# A helical minibinder against a tetracyclin repressor-like domain

A lone tryptophan marked the binding site on the C-terminal domain of a bacterial tetracyclin repressor-like protein. Its indole ring lay on a helical surface rich in isoleucine and valine, which also carried a histidine and adjoined a loop with charged residues.

Target sequence: MSDRNETYREIIHSVFEEWRRRIREILESAVRSGEVRGDLDPEAMARHVVATVEGGILVARASRNPSE

The 82-residue starting binder: MTKEELKARAEEIEAELDEARGDPEKFQALNAEYLEVILEVAGSPAEFVGRLKTFYRAQIRLYRKNGDDSAVDAYQGQLDAL

Co-folded model of the target and the binder:
Amino acid sequence: MSDRNETYREIIHSVFEEWRRRIREILESAVRSGEVRGDLDPEAMARHVVATVEGGILVARASRNPSE
Amino acid sequence: MTKEELKARAEEIEAELDEARGDPEKFQALNAEYLEVILEVAGSPAEFVGRLKTFYRAQIRLYRKNGDDSAVDAYQGQLDAL
């Protein structure tokens, strides 16, 4: 049933979008405070962090992502 | 969970990641839980950065054990940027 899979994917996407946004904001603060290098790209790193866990979340929660 | 309980869970997961390297499904589930926990704890930017470093070091240890030098280099690059 494509509607169930689409709804699950939408929920997971929303979670990843929120996590990415929150990570980016924290990293921007770390750059401003000098805690990390000024040439850090907060958006790029946030995407990388979330990508690292995307496969694990899909496997742990239910269905395999067929496009992987 | 309280902030103190979340910090304790984060530390517990840090130890469990090394033990789970022989179990890819468990390792990936722990990765996902760790990210969720450290975002909920949040704390200062310095605390969060420290936990991201721990997270990347765990990935490096896994992929080094697996002989995946490309993944090791990629995660080391991210760690070096922090």

The binder's second helix lay along the target's Trp19, its third ran from target Ala30 to Thr52, and its fourth reached target His48 and Arg37. Each candidate was made from the best design so far, called the reference, and compared with it. All structures and outcomes here were computed, and none was tested by experiment.

## 1. F55D and L82F

Variant F55D/L82F behaved in the prediction as a severely compromised binder. Binder Phe55 had covered target Thr52 and Val53, and binder Leu82 had touched target Met45; the candidate could not be placed reliably. Burying a carboxylate where a phenyl ring had been was a plausible cost, although the two replacements were not separated.

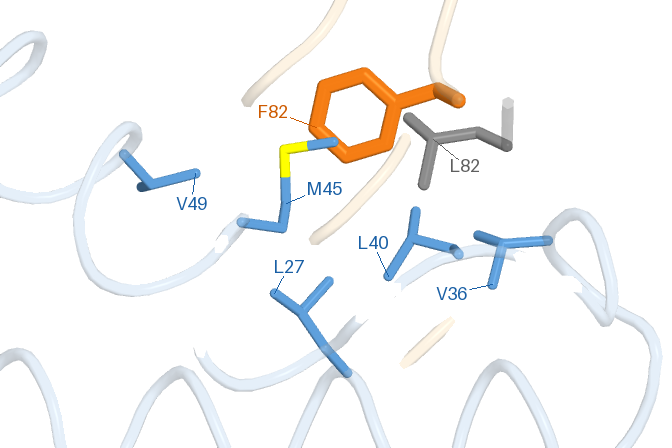
L82F near target Leu40 and Met45, with the old side chain gray, the new one orange and target residues blue. Throughout, dashed lines are the polar contacts of just the one model drawn; the text follows the consensus of the predictions, so the two can differ.

## 2. F48L and Y56F

All told, the F48L/Y56F variant was predicted to bind more weakly. Binder Leu48 kept target Ile26 but, unlike the phenylalanine, missed Ile23. Binder Phe56 kept target Val49 and gained Met45, but left His48, to which the tyrosine had hydrogen-bonded. Either loss may have outweighed a new salt bridge between binder Glu40 and target Arg22.

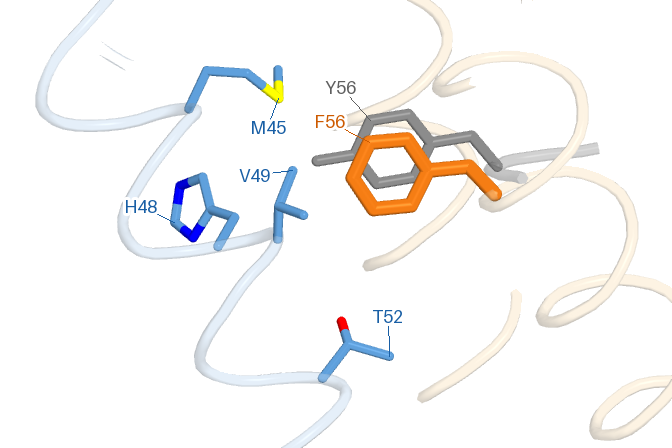
Y56F among target Met45, His48, Val49 and Thr52.

## 3. A32S

A32S tended to leave predicted binding alone, and the reference stayed. Binder Ala32 had rested against target Ile57, whereas serine only grazed Trp19, Val53 and Ile57. The small alanine had probably contributed little.

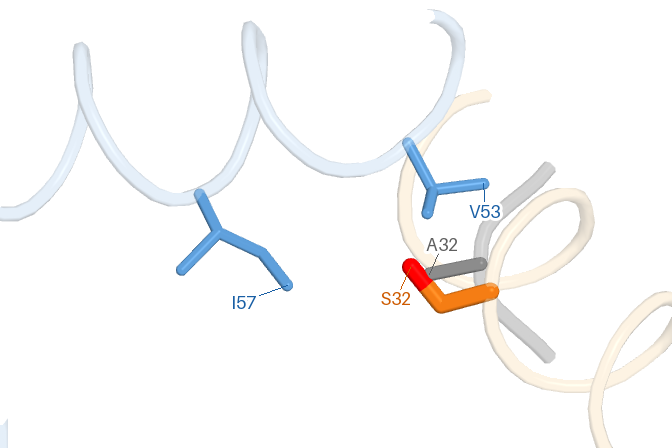
A32S beside target Val53 and Ile57.

## 4. L52Y

Variant L52Y was modelled as a greatly impaired binder. Binder Leu52 had sat against target Val49, and with tyrosine no dependable complex emerged. A long, rigid ring tipped with a hydroxyl was probably a poor fit for this nonpolar space.

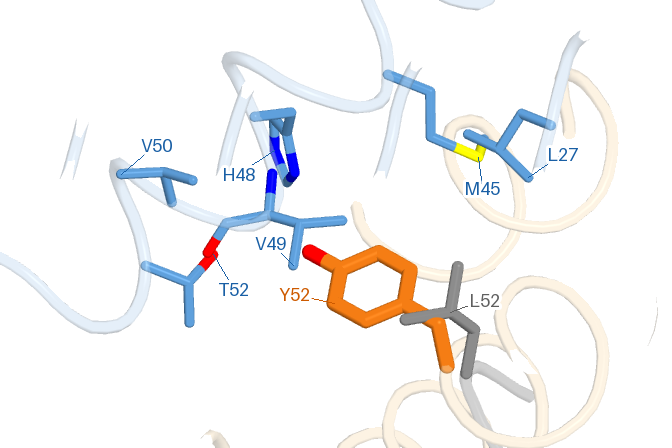
L52Y, laid onto the earlier design's pose, near target Leu27, Met45 and Val49.

## 5. L39A

The L39A variant was expected to bind far more weakly. Binder Leu39 had nestled among target Trp19, Arg22 and Ile23, with a backbone hydrogen bond to Arg22. Alanine left the binding mode uncertain, suggesting that a methyl group could not replace the leucine's nonpolar surface.

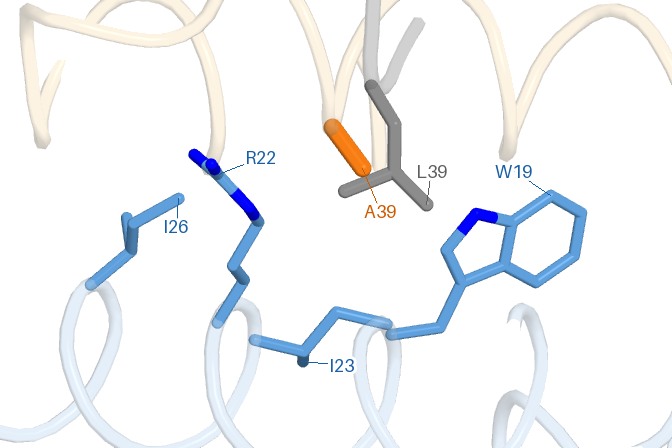
L39A facing target Trp19, Arg22, Ile23 and Ile26.

## 6. F48D and V49I

Together, F48D and V49I left computed binding about the same and were not retained. Binder Asp48 touched target Ile26 but lost Ile23, while binder Ile49 extended the valine's contact with target Val36 to Ala30 and Glu35. The larger isoleucine may have offset the loss of the ring, or the ring may have mattered little.

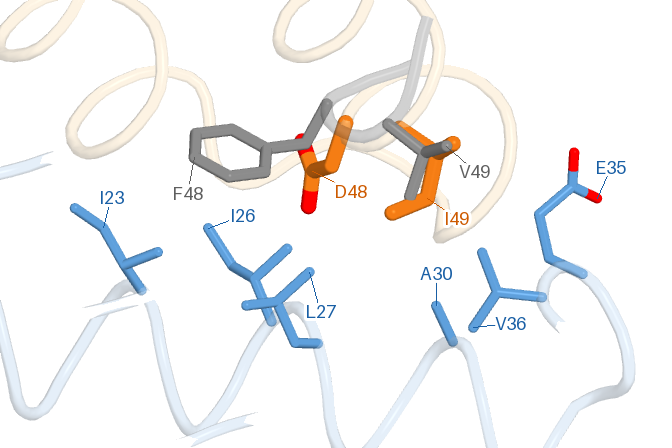
F48D and V49I near target Ile26, Ala30, Glu35 and Val36.

## 7. F48Y

Variant F48Y behaved as a much poorer binder in the model. Tyrosine kept the phenylalanine's contacts with target Ile23 and Ile26, but binder Leu35 lost target Trp19 and Ile23, and binder Leu39 lost its backbone bond to target Arg22. Since aspartate had been tolerated alongside V49I, polarity alone seemed an unlikely cause. The extra length may have displaced the second helix.

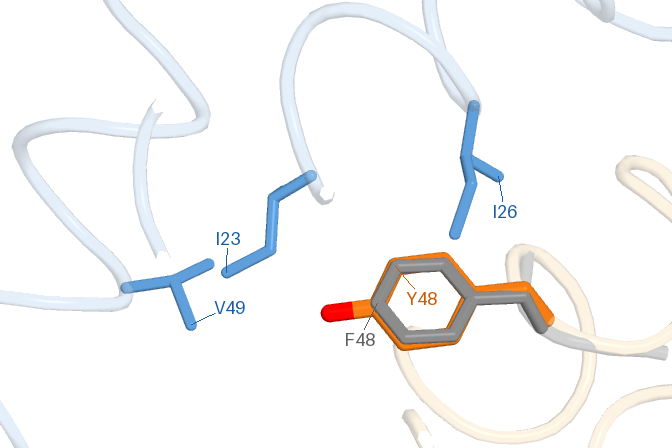
F48Y beside target Ile23, Ile26 and Val49.

## 8. L35Y and F55V

Overall, the L35Y/F55V variant had lower predicted affinity. Binder Tyr35 kept target Trp19, Val49 and Val53 but lost Ile23. Binder Val55 made no lasting contact where phenylalanine had reached target Thr52 and Val53. Both replacements gave up nonpolar contact, and neither could be blamed alone.

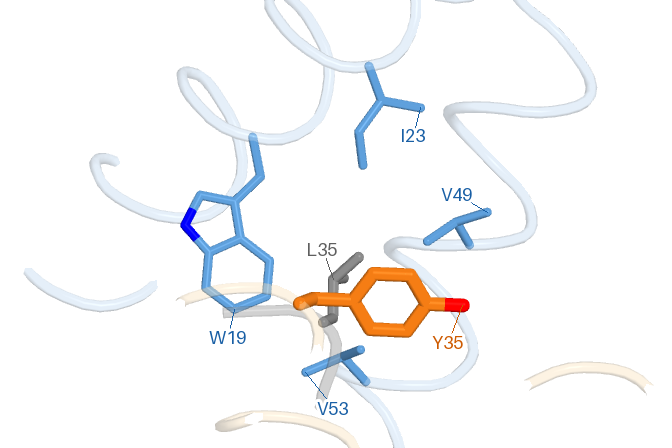
L35Y among target Trp19, Ile23, Val49 and Val53.

## 9. A46G

A46G made little difference to modelled binding and was set aside. Binder Ala46 had leaned on target Glu35, and glycine formed a backbone hydrogen bond with it instead, apparently an even exchange.

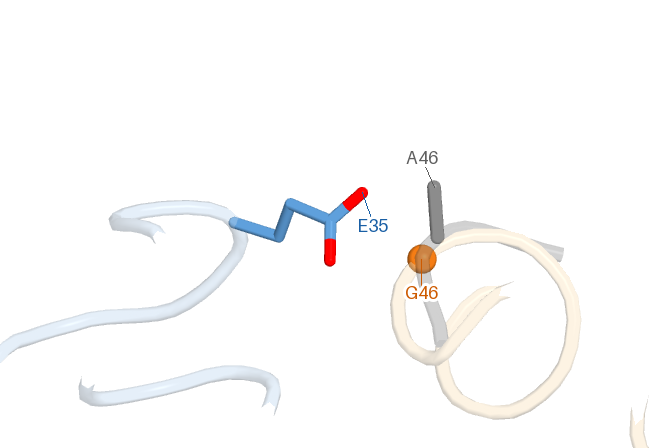
A46G next to target Glu35.

## 10. V49T and L52Y

Variant V49T/L52Y was computed to be a far weaker binder. Binder Val49 had met target Val36, and binder Leu52 had met target Val49, but the candidate found no convincing position. L52Y alone had done the same, so the threonine's effect remained unknown.

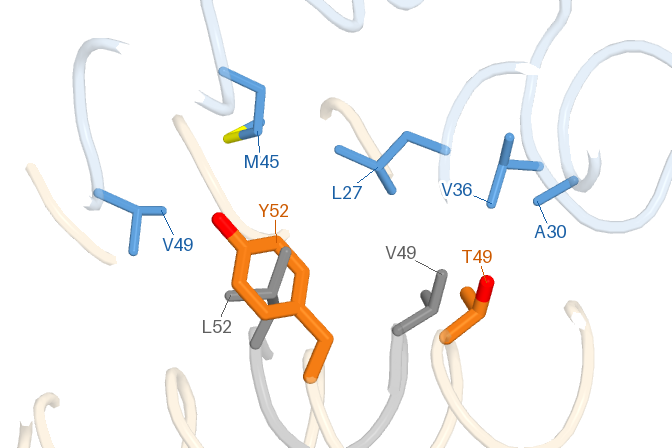
V49T and L52Y near target Leu27, Val36 and Val49.

## 11. A74D

All told, the A74D variant was predicted to bind more strongly, and it became the reference. Binder Ala74 had made no persistent contact, whereas aspartate hydrogen-bonded to target His48. A carboxylate is a good partner for an imidazole NH, and this bond probably outweighed the contact lost between binder Tyr56 and target Val49.

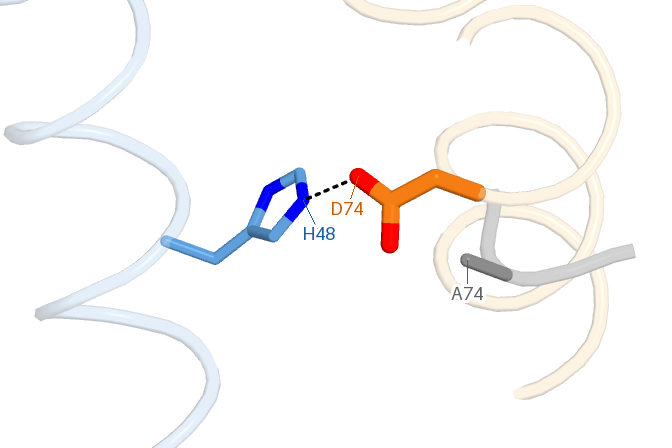
A74D beside target His48.

## 12. A46G

Repeated on the new reference, A46G again left predicted binding essentially unchanged and was not kept. Glycine once more traded the alanine's contact with target Glu35 for a backbone hydrogen bond, and binder Tyr56 regained target Val49.

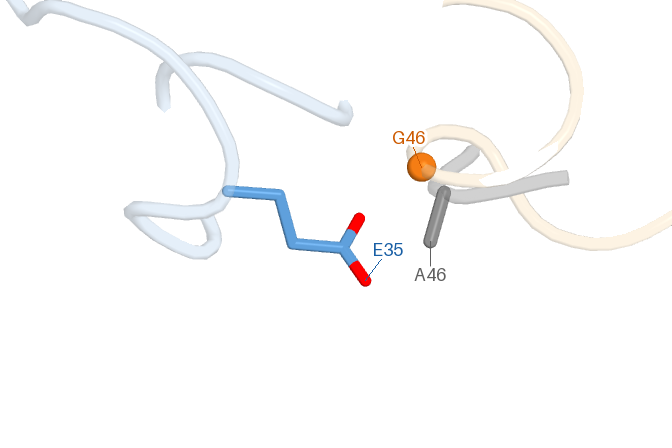
A46G and the neighboring target Glu35.

## 13. Q78F

Variant Q78F behaved as a compromised binder in the prediction. Binder Gln78 had touched target His48; phenylalanine kept that contact and added Met45, while binder Phe55 and Tyr56 also gained nonpolar contacts. These changes did not explain the decline, though a polar amide may have better suited the histidine's surroundings.

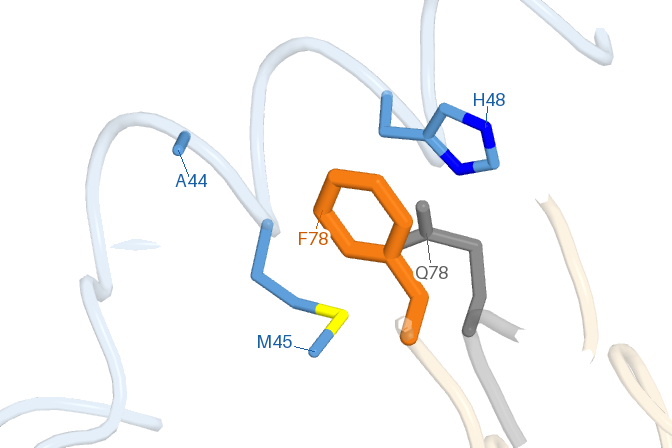
Q78F near target Ala44, Met45 and His48.

## 14. L39Q

The L39Q variant was expected to bind more weakly. Glutamine still reached target Trp19 and Ile23 but lost Arg22, including the backbone bond, and binder Tyr56 parted from target His48. The decline was milder than with alanine, suggesting that length preserved some packing but that an amide could not match leucine.

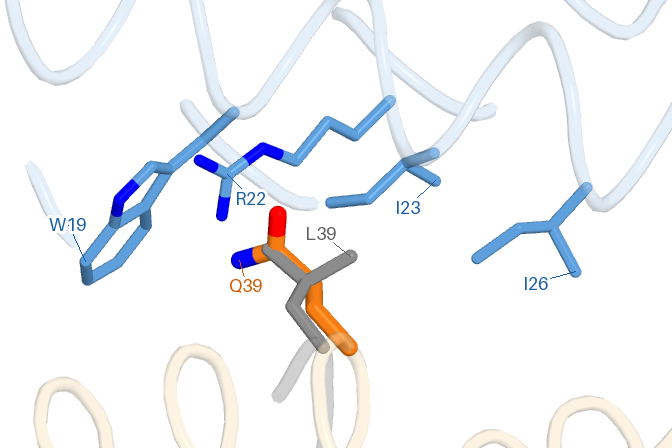
L39Q facing target Trp19, Arg22, Ile23 and Ile26.

## 15. Y75E

Y75E sharply worsened computed binding. Binder Tyr75 had lain against target His48 and Thr52 and hydrogen-bonded to the threonine; glutamate offered only a hydrogen bond to His48. That apparently could not replace the ring and its hydroxyl, and the charge next to binder Asp74 may have added repulsion.

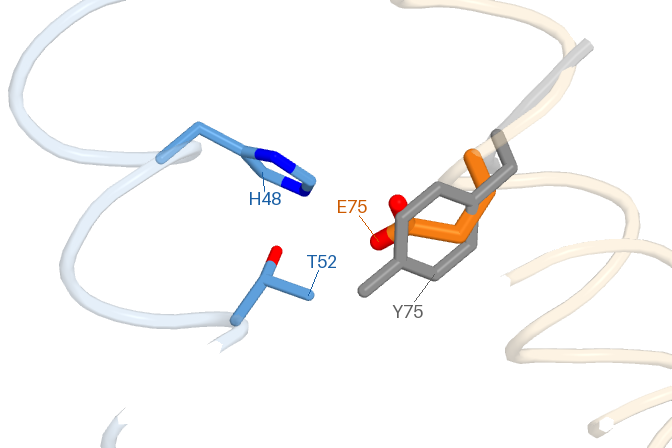
Y75E beside target His48 and Thr52.

## 16. A32F and A81L

Variant A32F/A81L was modelled as an improved binder and became the reference. Both alanines had only skimmed the target. Binder Phe32 now pressed against target Phe16, Trp19, Val53 and Ile57. Binder Leu81 settled against target Arg37, Leu40 and Met45, and its backbone hydrogen-bonded to that of Arg37. Each appeared to cover underused nonpolar surface, but their shares of the gain were unknown.

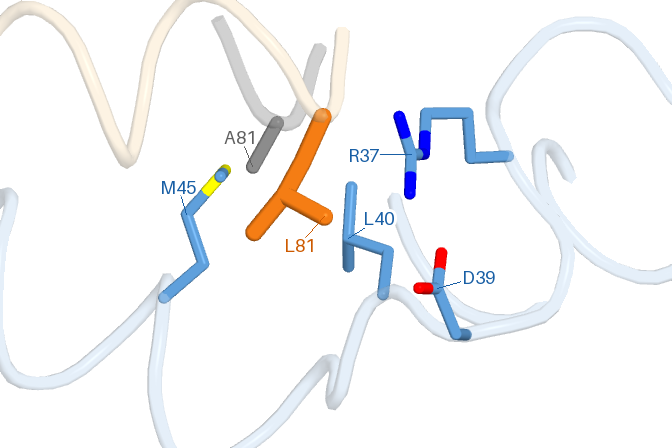
A81L among target Arg37, Asp39, Leu40 and Met45.

## 17. L35I

On balance, the L35I variant was predicted to bind no differently, and the reference stayed. Isoleucine kept target Trp19, Val49 and Val53 but lost Ile23. Tyrosine had lost the same contact in candidate 8, so that loss alone was unlikely to explain the earlier decline.

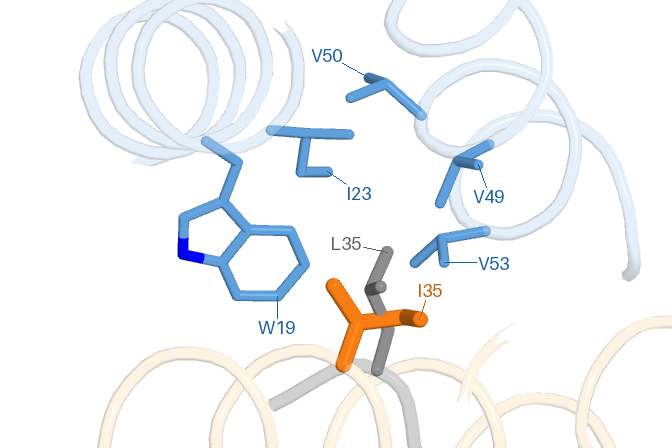
L35I among target Trp19, Ile23, Val49 and Val53.

## 18. E36G

E36G tended to leave modelled binding as it was, and it was not adopted. Binder Glu36 had lain along target Trp19, which glycine scarcely reached. That contact was apparently dispensable.

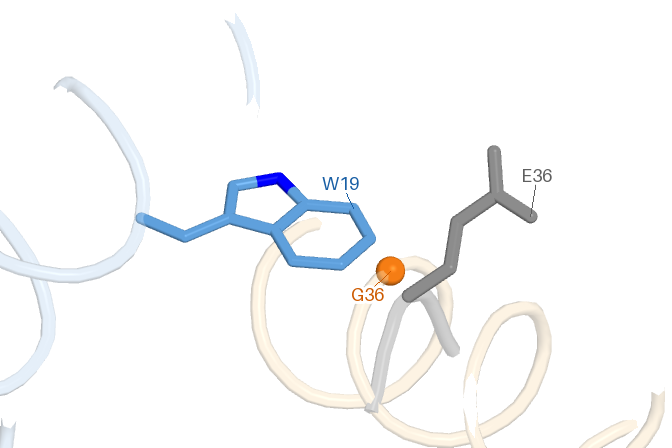
E36G next to target Trp19.

## 19. P45L and D80E

Variant P45L/D80E was computed to be equivalent to the reference and was not retained. Binder Leu45 kept the proline's contact with target Ser29 but lost Ala30, while binder Glu80, like the aspartate, only brushed target Arg37. The longer acid produced no salt bridge.

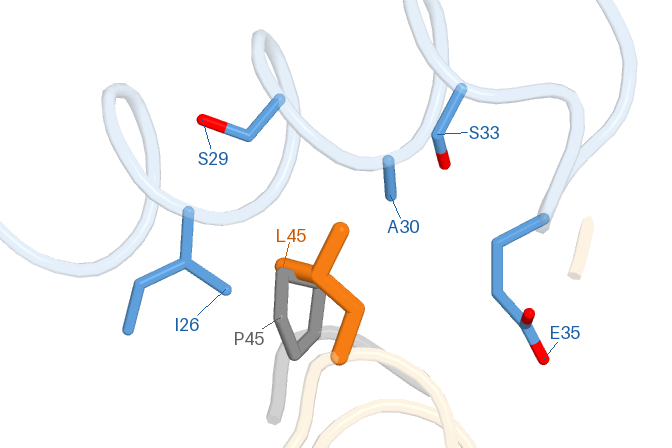
P45L near target Ile26, Ser29, Ala30 and Glu35.

## What the target favored

The best design was candidate 16, carrying A32F, A74D and A81L. It was predicted to bind better than the starting design, with a confidently modelled interface.

Its sequence: MTKEELKARAEEIEAELDEARGDPEKFQALNFEYLEVILEVAGSPAEFVGRLKTFYRAQIRLYRKNGDDSAVDDYQGQLDLL

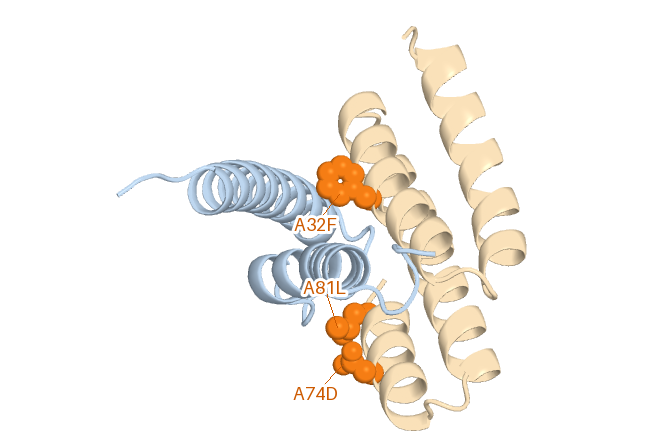
The final complex, with the target pale blue, the binder pale orange and side chains that differ from the start as orange spheres.

The predictions favored nonpolar cover around target Trp19 and Val49, supplied by the binder's Leu39, Leu52, and leucine or isoleucine at 35. Binder Phe32 and Leu81, tested only together, extended that cover toward target Phe16 and Leu40. Both candidates that removed binder Phe55 fared worse, though each carried another replacement.

Around target His48 and Thr52, the predictions favored polar partners: aspartate at binder position 74, tyrosine at 75, glutamine over phenylalanine at 78 and, less certainly, tyrosine at 56. Binder positions 36 and 46 tolerated glycine, and 45 and 80 accepted a joint change.

The predictions disfavored tyrosine at binder positions 48 and 52, a small or polar residue at 39, and glutamate at 75. Added bulk accompanied a predicted gain only where it replaced alanines that had hardly reached the target.